The target was the ATP-dependent DNA helicase RecG from Actinomycetota, possibly a single domain of it.

Target sequence: MALKKFLDKLTKPVHEIDRAALVEWSEESRAVPIDQIKMRETVFIAGEISSVRLVPRAHSAALEVTVKDGRGSVTAVFLGRRTIPGLNTGRRLMLEGVPFRQNARVVFMNPVYRIIARGTAT

Starting minibinder sequence: MERFSPPQSPEEKKEMIEEFKEAGKSSKESAEVFKKVAEQQYANGILTEDELSEILEAIFFPN

Backbone model:
Amino acid sequence: MALKKFLDKLTKPVHEIDRAALVEWSEESRAVPIDQIKMRETVFIAGEISSVRLVPRAHSAALEVTVKDGRGSVTAVFLGRRTIPGLNTGRRLMLEGVPFRQNARVVFMNPVYRIIARGTAT
Amino acid sequence: MERFSPPQSPEEKKEMIEEFKEAGKSSKESAEVFKKVAEQQYANGILTEDELSEILEAIFFPN
Repeated sequence: MALKKFLDKLTKPVHEIDRAALVEWSEESRAVPIDQIKMRETVFIAGEISSVRLVPRAHSAALEVTVKDGRGSVTAVFLGRRTIPGLNTGRRLMLEGVPFRQNARVVFMNPVYRIIARGTAT
Repeated sequence: MERFSPPQSPEEKKEMIEEFKEAGKSSKESAEVFKKVAEQQYANGILTEDELSEILEAIFFPN
């Protein structure tokens, strides 16, 4: 049925179209580009949430959030959290914490964060 | 319309502390990372001094 394919085009992945805007916004936020962060030093980054998943742990659960700024990707892991209101794919997020490498990915454990409300100007 | 990190519940904090202790024991590299993370949580007022000591003792002086 061609209608469903047409509707899928209308819901096109916004992040591919808006990558340049995301890069610009992150630079305006004075964030360090993700591809230039230094491991084990406190850093401020700003990006868009590309995935959120709940991962079971021995004593609890962890919320894992992937954040992209158009230049790279990090994972914020929130140990002891099962949900965080407003933490959804497509939302812009600012993080401050200490990144380290874990299993070929860059991870922030329990960083300080701010979720950017949709429609925020400048 | 930015939001700060919301405060953790007491139960969420207990779970975080136990996870820090367990994750910090998994290797020497993890111990260093979780020491630094726990110290930041203390500096940010999220952990008390007693809670930080509990985590560090579990990681570096197990058993």

All structures described here, and all gains, losses and neutral effects, are computational estimates rather than measurements.

## Design 1: S5N, E11K and Q41N

According to the model, S5N, E11K and Q41N together probably raised affinity. In the binder's N-terminal loop, S5 had only grazed target V112 and Y113, whereas N5 lay against Y113 and hydrogen-bonded to the backbone of P111 and Y113. In helix 2, N41 kept the glutamine's bond to the target N110 backbone and also bonded to its side chain. Position 11, in helix 1, made no steady contact with either residue. The new hydrogen bonds plausibly explained the gain, although no substitution was isolated. This design became the parent sequence.

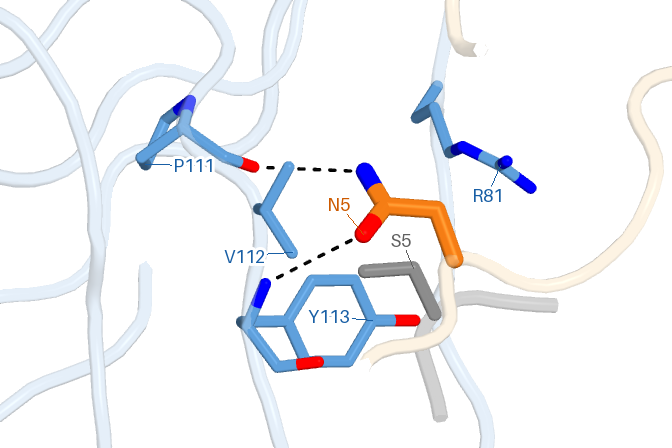
Binder S5N beside target R81, P111, V112 and Y113, with the old side chain gray, the new one orange and target residues blue. The close-ups each come from a single predicted structure, whose polar contacts are dashed; a bond that most other predictions lack is treated as absent in the text.

## Design 2: M16F

M16F gave a predicted loss of affinity. In helix 1, M16 had rested against target L79 and N110, but phenylalanine retained only L79. Binder N5 also lost its hold on target Y113, and binder Q40 its hydrogen bond to target T42. A flexible methionine may have fitted this site better than a rigid ring. The substitution was dropped.

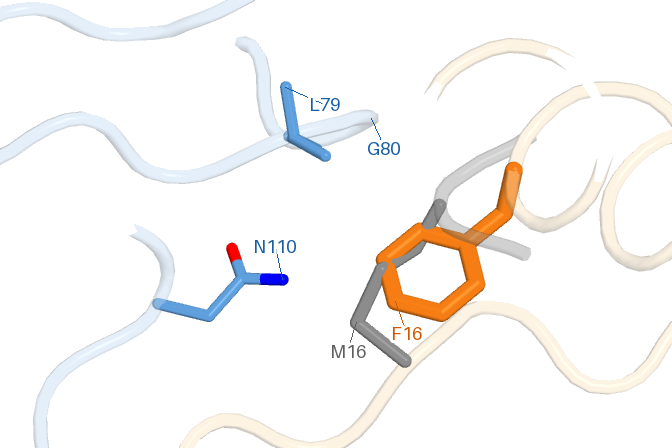
Binder M16F beside target L79, G80 and N110.

## Design 3: N5S, K11E and E51D

The variant carrying N5S, K11E and E51D was predicted to bind more weakly than the parent sequence. Restoring serine removed the hydrogen bonds to the target backbone at P111 and Y113, leaving only a slight touch on R81. The salt bridge between binder E15 and target R82 also disappeared. Positions 11 and 51 (helix 3) had no steady contacts before or after, making position 5 the likeliest, though unproven, cause. The parent sequence was retained.

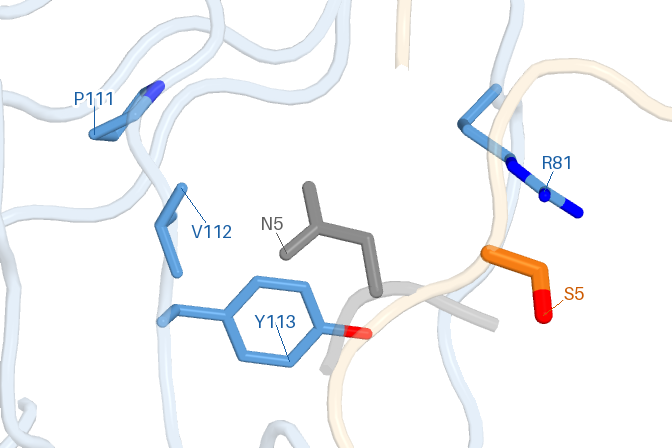
Binder N5S beside target R81, P111, V112 and Y113.

## Design 4: R3K

R3K was expected to leave the strength of the complex about the same. This loop residue kept its positive charge and exchanged marginal contact with target E96 and V112 for equally marginal contact with Y113. Binder E18 and E19 lost contact with target H59, apparently at little cost. R3 was kept.

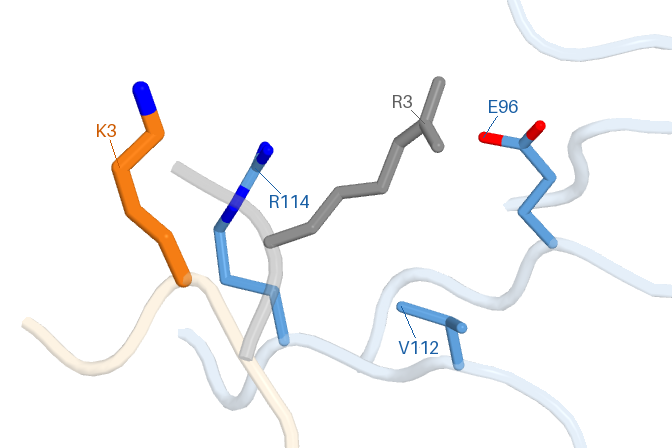
Binder R3K beside target E96, V112 and R114.

## Design 5: V37Q

In the model, V37Q probably improved affinity. The helix 2 valine had leaned on target M109, whereas glutamine lay against N110 and hydrogen-bonded to the V98 backbone. Its polar amide could engage main-chain groups that valine could not, which may explain the gain. Binder V33 and Q40 picked up target V98 and V112, respectively, and binder E19 bonded to target S60, while contacts with target H59 were lost. V37Q entered the parent sequence.

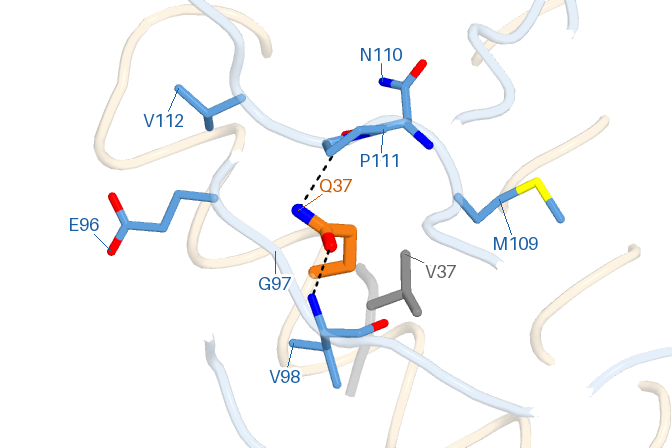
Binder V37Q beside target E96, G97, V98 and M109 to V112.

## Design 6: Q8M, V33I and Q37K

Combining Q8M, V33I and Q37K produced a large predicted loss of affinity, and the binder could not be placed reliably. In the parent sequence, loop residue Q8 had contacted target R81, V33 had nestled against target R40, V98 and F100, and Q37 had bonded to the target V98 backbone. Replacing that amide with a charged lysine may have been costly, but the effects could not be separated. None was carried forward.

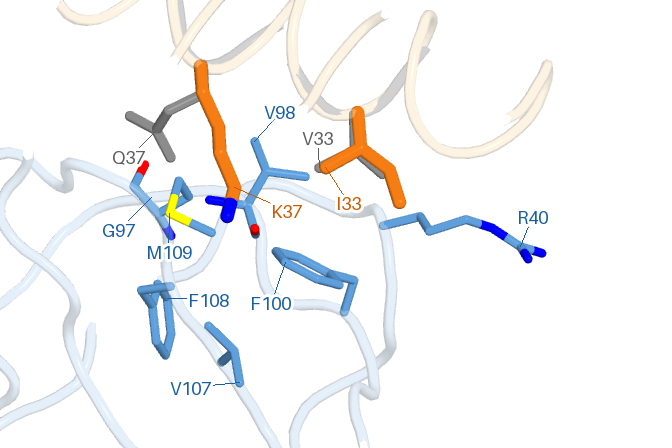
Binder Q37K and V33I laid onto the earlier design's pose, beside target R40, G97, V98, F100 and V107 to M109.

## Design 7: F4E and M16K

With F4E and M16K, predicted binding was far weaker than for the parent sequence, and no dependable pose emerged. Binder F4 had covered target V112, Y113 and R114, while M16 had contacted target L79 and N110. Both substitutions put a charge where a nonpolar side chain had met the target, so either could have been responsible. Both were discarded.

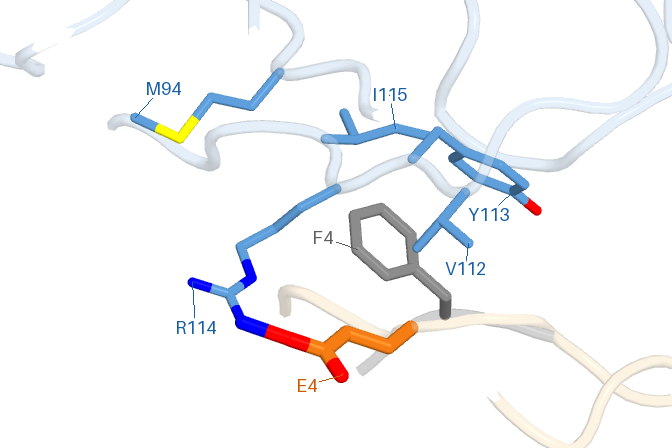
Binder F4E beside target M94 and V112 to I115.

## Design 8: E12N and Q40R

E12N and Q40R together were expected to weaken the complex greatly, and its geometry became uncertain. In helix 1, E12 had lain against target G80, next to R81 and R82. In helix 2, Q40 had contacted target E96 and V112. The pair removed a negative charge and added a positive one, which may have been unfavorable against an arginine-rich surface. The parent sequence was unchanged.

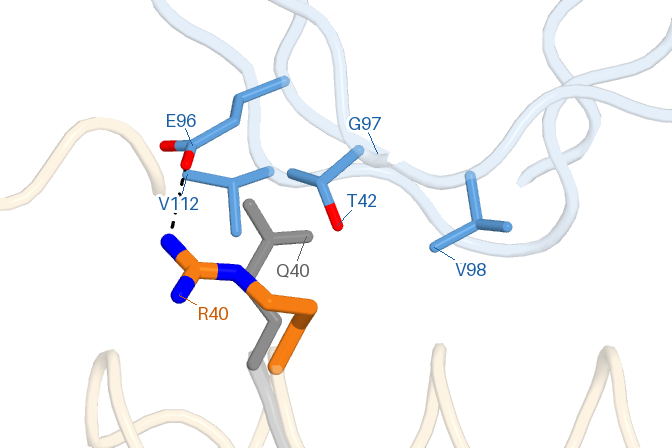
Binder Q40R beside target T42, E96, G97, V98 and V112.

## Design 9: E12T

The model indicated that E12T alone probably lowered affinity sharply, again without a reliable pose. The glutamate's modest contact with target G80 did not explain so large an effect. However, it had formed a salt bridge with target R81 in the starting design, and both neutral replacements occurred in designs that fared badly. Its negative charge therefore probably mattered, and E12 was kept.

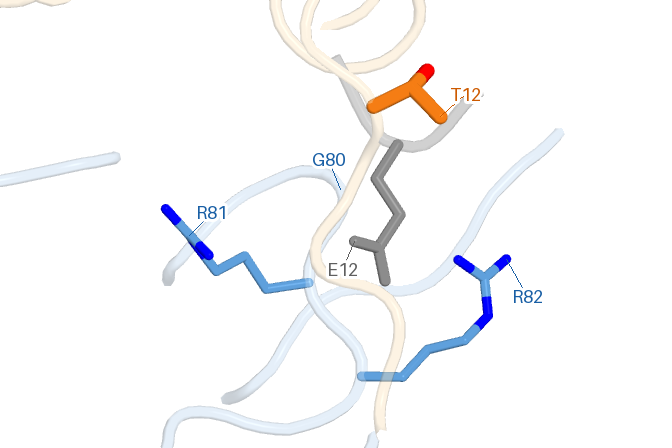
Binder E12T laid onto the earlier design's pose, beside target G80, R81 and R82.

## Design 10: Q40L

Q40L gave a predicted gain in affinity. Leucine touched the same target residues as glutamine, E96 and V112, so the benefit may have come from a better nonpolar match to V112 and the aliphatic part of E96. The gain came despite lost contacts from binder E29, V33 and N41 to target R40, F100 and the N110 side chain, respectively. Binder K11 also came near the like-charged target R82. Q40L joined the parent sequence.

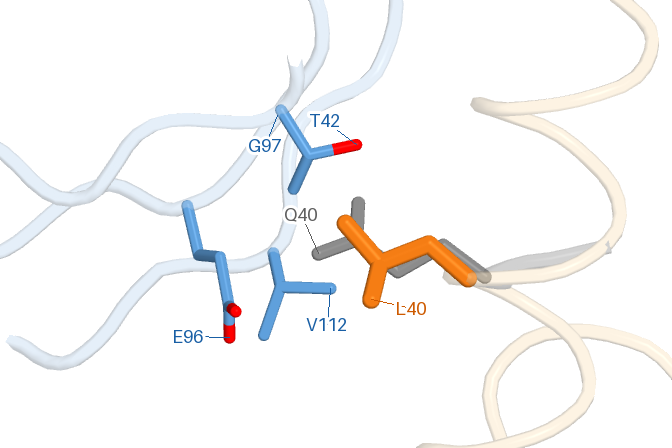
Binder Q40L beside target T42, E96, G97 and V112.

## Design 11: F34A and Q37S

The variant with F34A and Q37S was predicted to bind about as well as the parent sequence. In helix 2, A34 kept target M109 but lost F100. Serine traded the glutamine's bonds to the V98 and N110 backbone for one to the M109 backbone. Binder F20 and A23 also met M109, and binder E12 regained its salt bridge with target R81. These contacts may have compensated for the smaller side chains. Neither substitution was adopted.

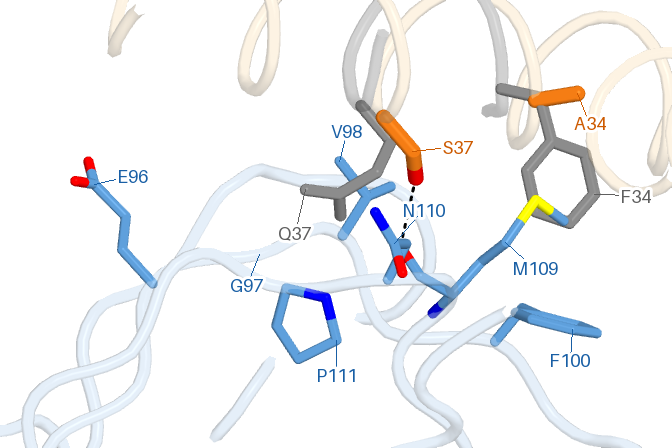
Binder Q37S and F34A beside target E96, G97, V98, F100 and M109 to P111.

## Design 12: N5D and V33L

N5D and V33L together were expected to have little effect on the complex. Aspartate, similar in shape to asparagine, stayed against target Y113. Leucine kept target R40 and contacted F100 instead of V98, suggesting that this nonpolar patch could accommodate a slightly larger side chain. The parent sequence was retained.

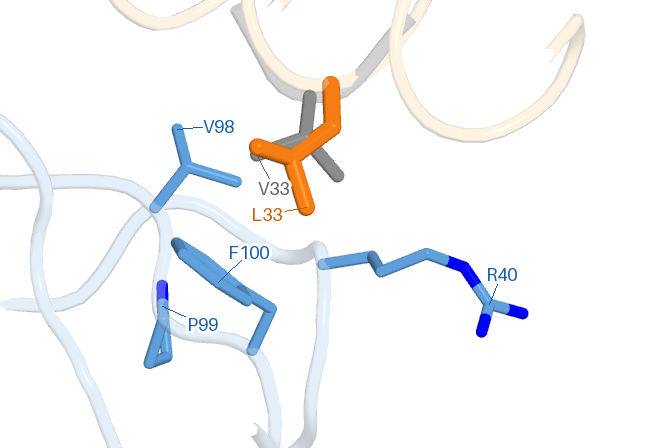
Binder V33L beside target R40, V98, P99 and F100.

## Design 13: P6A and F20L

According to the model, P6A and F20L together probably increased affinity. Loop residue 6 lost its contact with target I84, but kept its main-chain hydrogen bond to R81 and added one to Y113. Unlike proline, alanine has a backbone NH and allows more freedom, which may have helped the loop settle. In helix 1, L20 kept target L79 but lost N110, while binder N41 regained its bond to the N110 side chain. Neither substitution was tested alone, and both were carried forward.

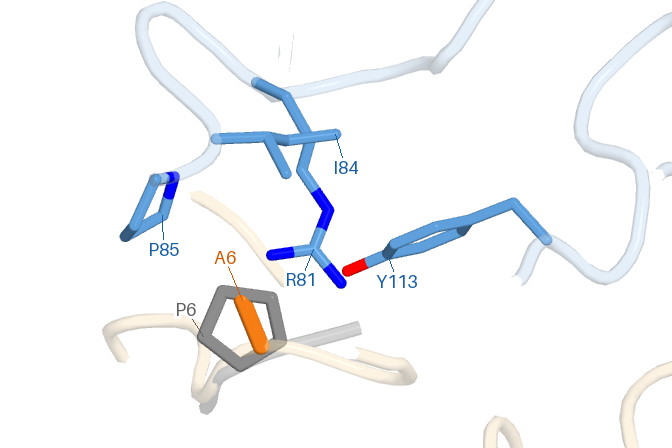
Binder P6A beside target R81, I84, P85 and Y113.

## Design 14: M1W

M1W left predicted affinity essentially level. The terminal methionine had only brushed target I115, A117 and T120. W1 formed a main-chain hydrogen bond with the A117 backbone, an interaction that did not use its ring. This peripheral position seemed to gain little from a larger side chain, and M1 was kept.

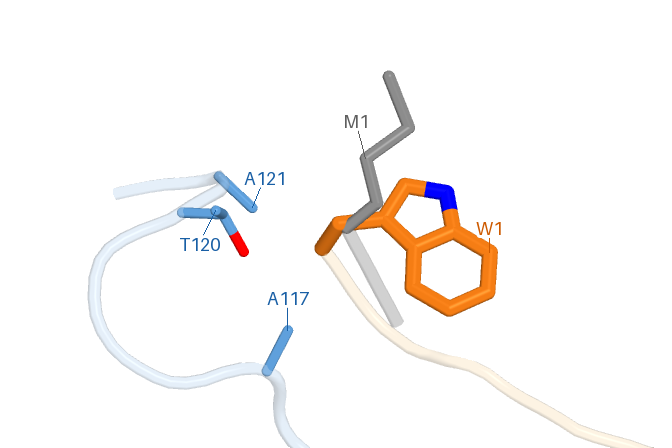
Binder M1W beside target A117, T120 and A121.

## Design 15: M16W and L40H

Relative to the parent sequence, the variant with M16W and L40H was predicted to bind far more weakly. W16 kept target L79 and N110 and added a hydrogen bond to N110. H40 kept target E96 and V112, reached T42 and bonded to E96. Binder R3 lost its backbone bond to target I115, but the contacts overall did not explain the large decline. A bulky ring at position 16, a polar one at position 40, or both may have fitted poorly. Neither was retained.

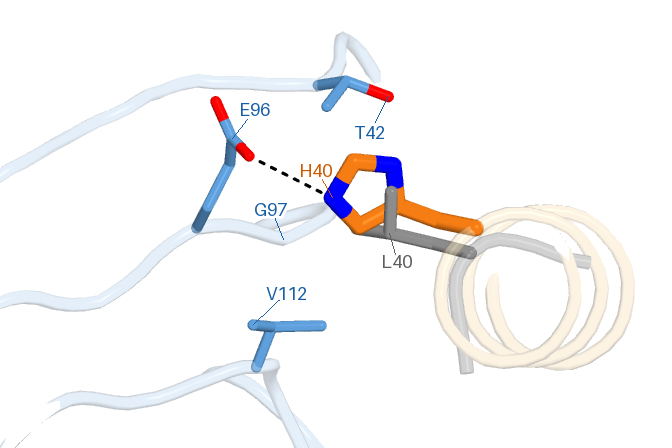
Binder L40H beside target T42, E96, G97 and V112.

## Design 16: L40K

L40K was expected to weaken the complex severely, leaving no trustworthy pose. Although lysine might in principle have paired with target E96, it placed a charge where leucine had also covered V112. Together with the glutamine, arginine and histidine variants, this suggested a preference for a nonpolar side chain. L40 was kept.

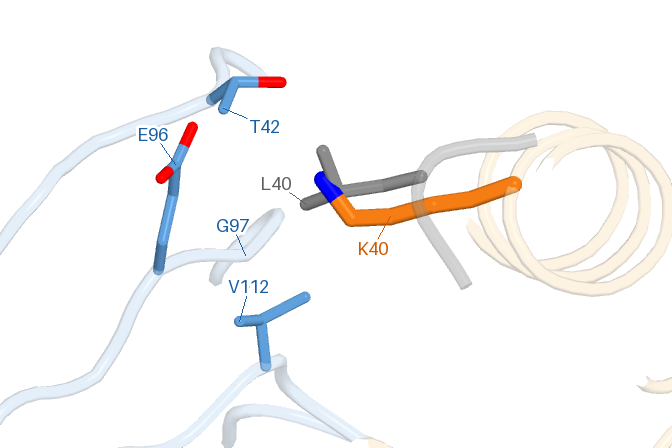
Binder L40K beside target T42, E96, G97 and V112.

## Design 17: N5S, E15Y and Q37H

In the model, N5S, E15Y and Q37H together probably reduced affinity greatly, and the binder's position was unresolved. N5 had bonded through its main chain to target Y113, E15 had contacted target S60 and formed a salt bridge with R82, and Q37 had bonded to the target backbone at V98 and N110. Losing the acid or the flexible amide could each have contributed. The parent sequence was unchanged.

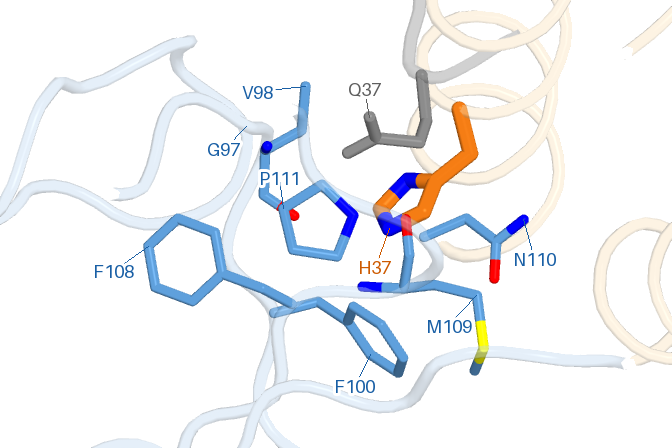
Binder Q37H beside target G97, V98, F100 and F108 to P111.

## Final sequence

Design 13 was the best overall and was predicted to bind far better than the starting sequence, with a confidently modelled interface. It carried S5N, P6A, E11K, F20L, V37Q, Q40L and Q41N.

Final minibinder sequence: MERFNAPQSPKEKKEMIEELKEAGKSSKESAEVFKKQAELNYANGILTEDELSEILEAIFFPN

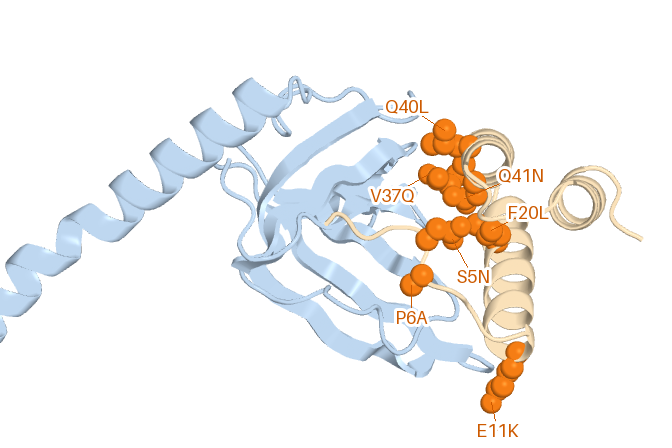
The whole final complex, with the target pale blue, the binder pale orange and side chains that differ from the start as orange spheres.

## What the predictions favored

In the binder's N-terminal loop, the predictions favored main-chain hydrogen bonds to target R81, Y113 and I115, and a nonpolar F4 against target R114. The best loop had asparagine at position 5 and alanine at position 6, although neither was tested alone. The substitutions at positions 1 and 3 made little difference.

In helix 1, they favored acidic residues facing the target's arginines: E12 near R81, E15 with R82 and E19 with R57. The evidence was most direct for E12. Target L79 was best served by the flexible, nonpolar M16, with L20 alongside.

In helix 2, they favored nonpolar residues at positions 33 and 34 against target V98, F100 and M109, with some latitude in size. Neutral hydrogen-bonding residues, Q37 and N41, suited the target backbone at V98 and N110, and L40 suited the surface formed by target E96 and V112.

The clearest changes to avoid were removing the acid at position 12, placing an aromatic ring at position 16 and putting a basic residue at position 40. Charges at positions 4 and 16, tyrosine at 15, lysine or histidine at 37 and histidine at 40 were also suspect, but appeared only in combination with other substitutions.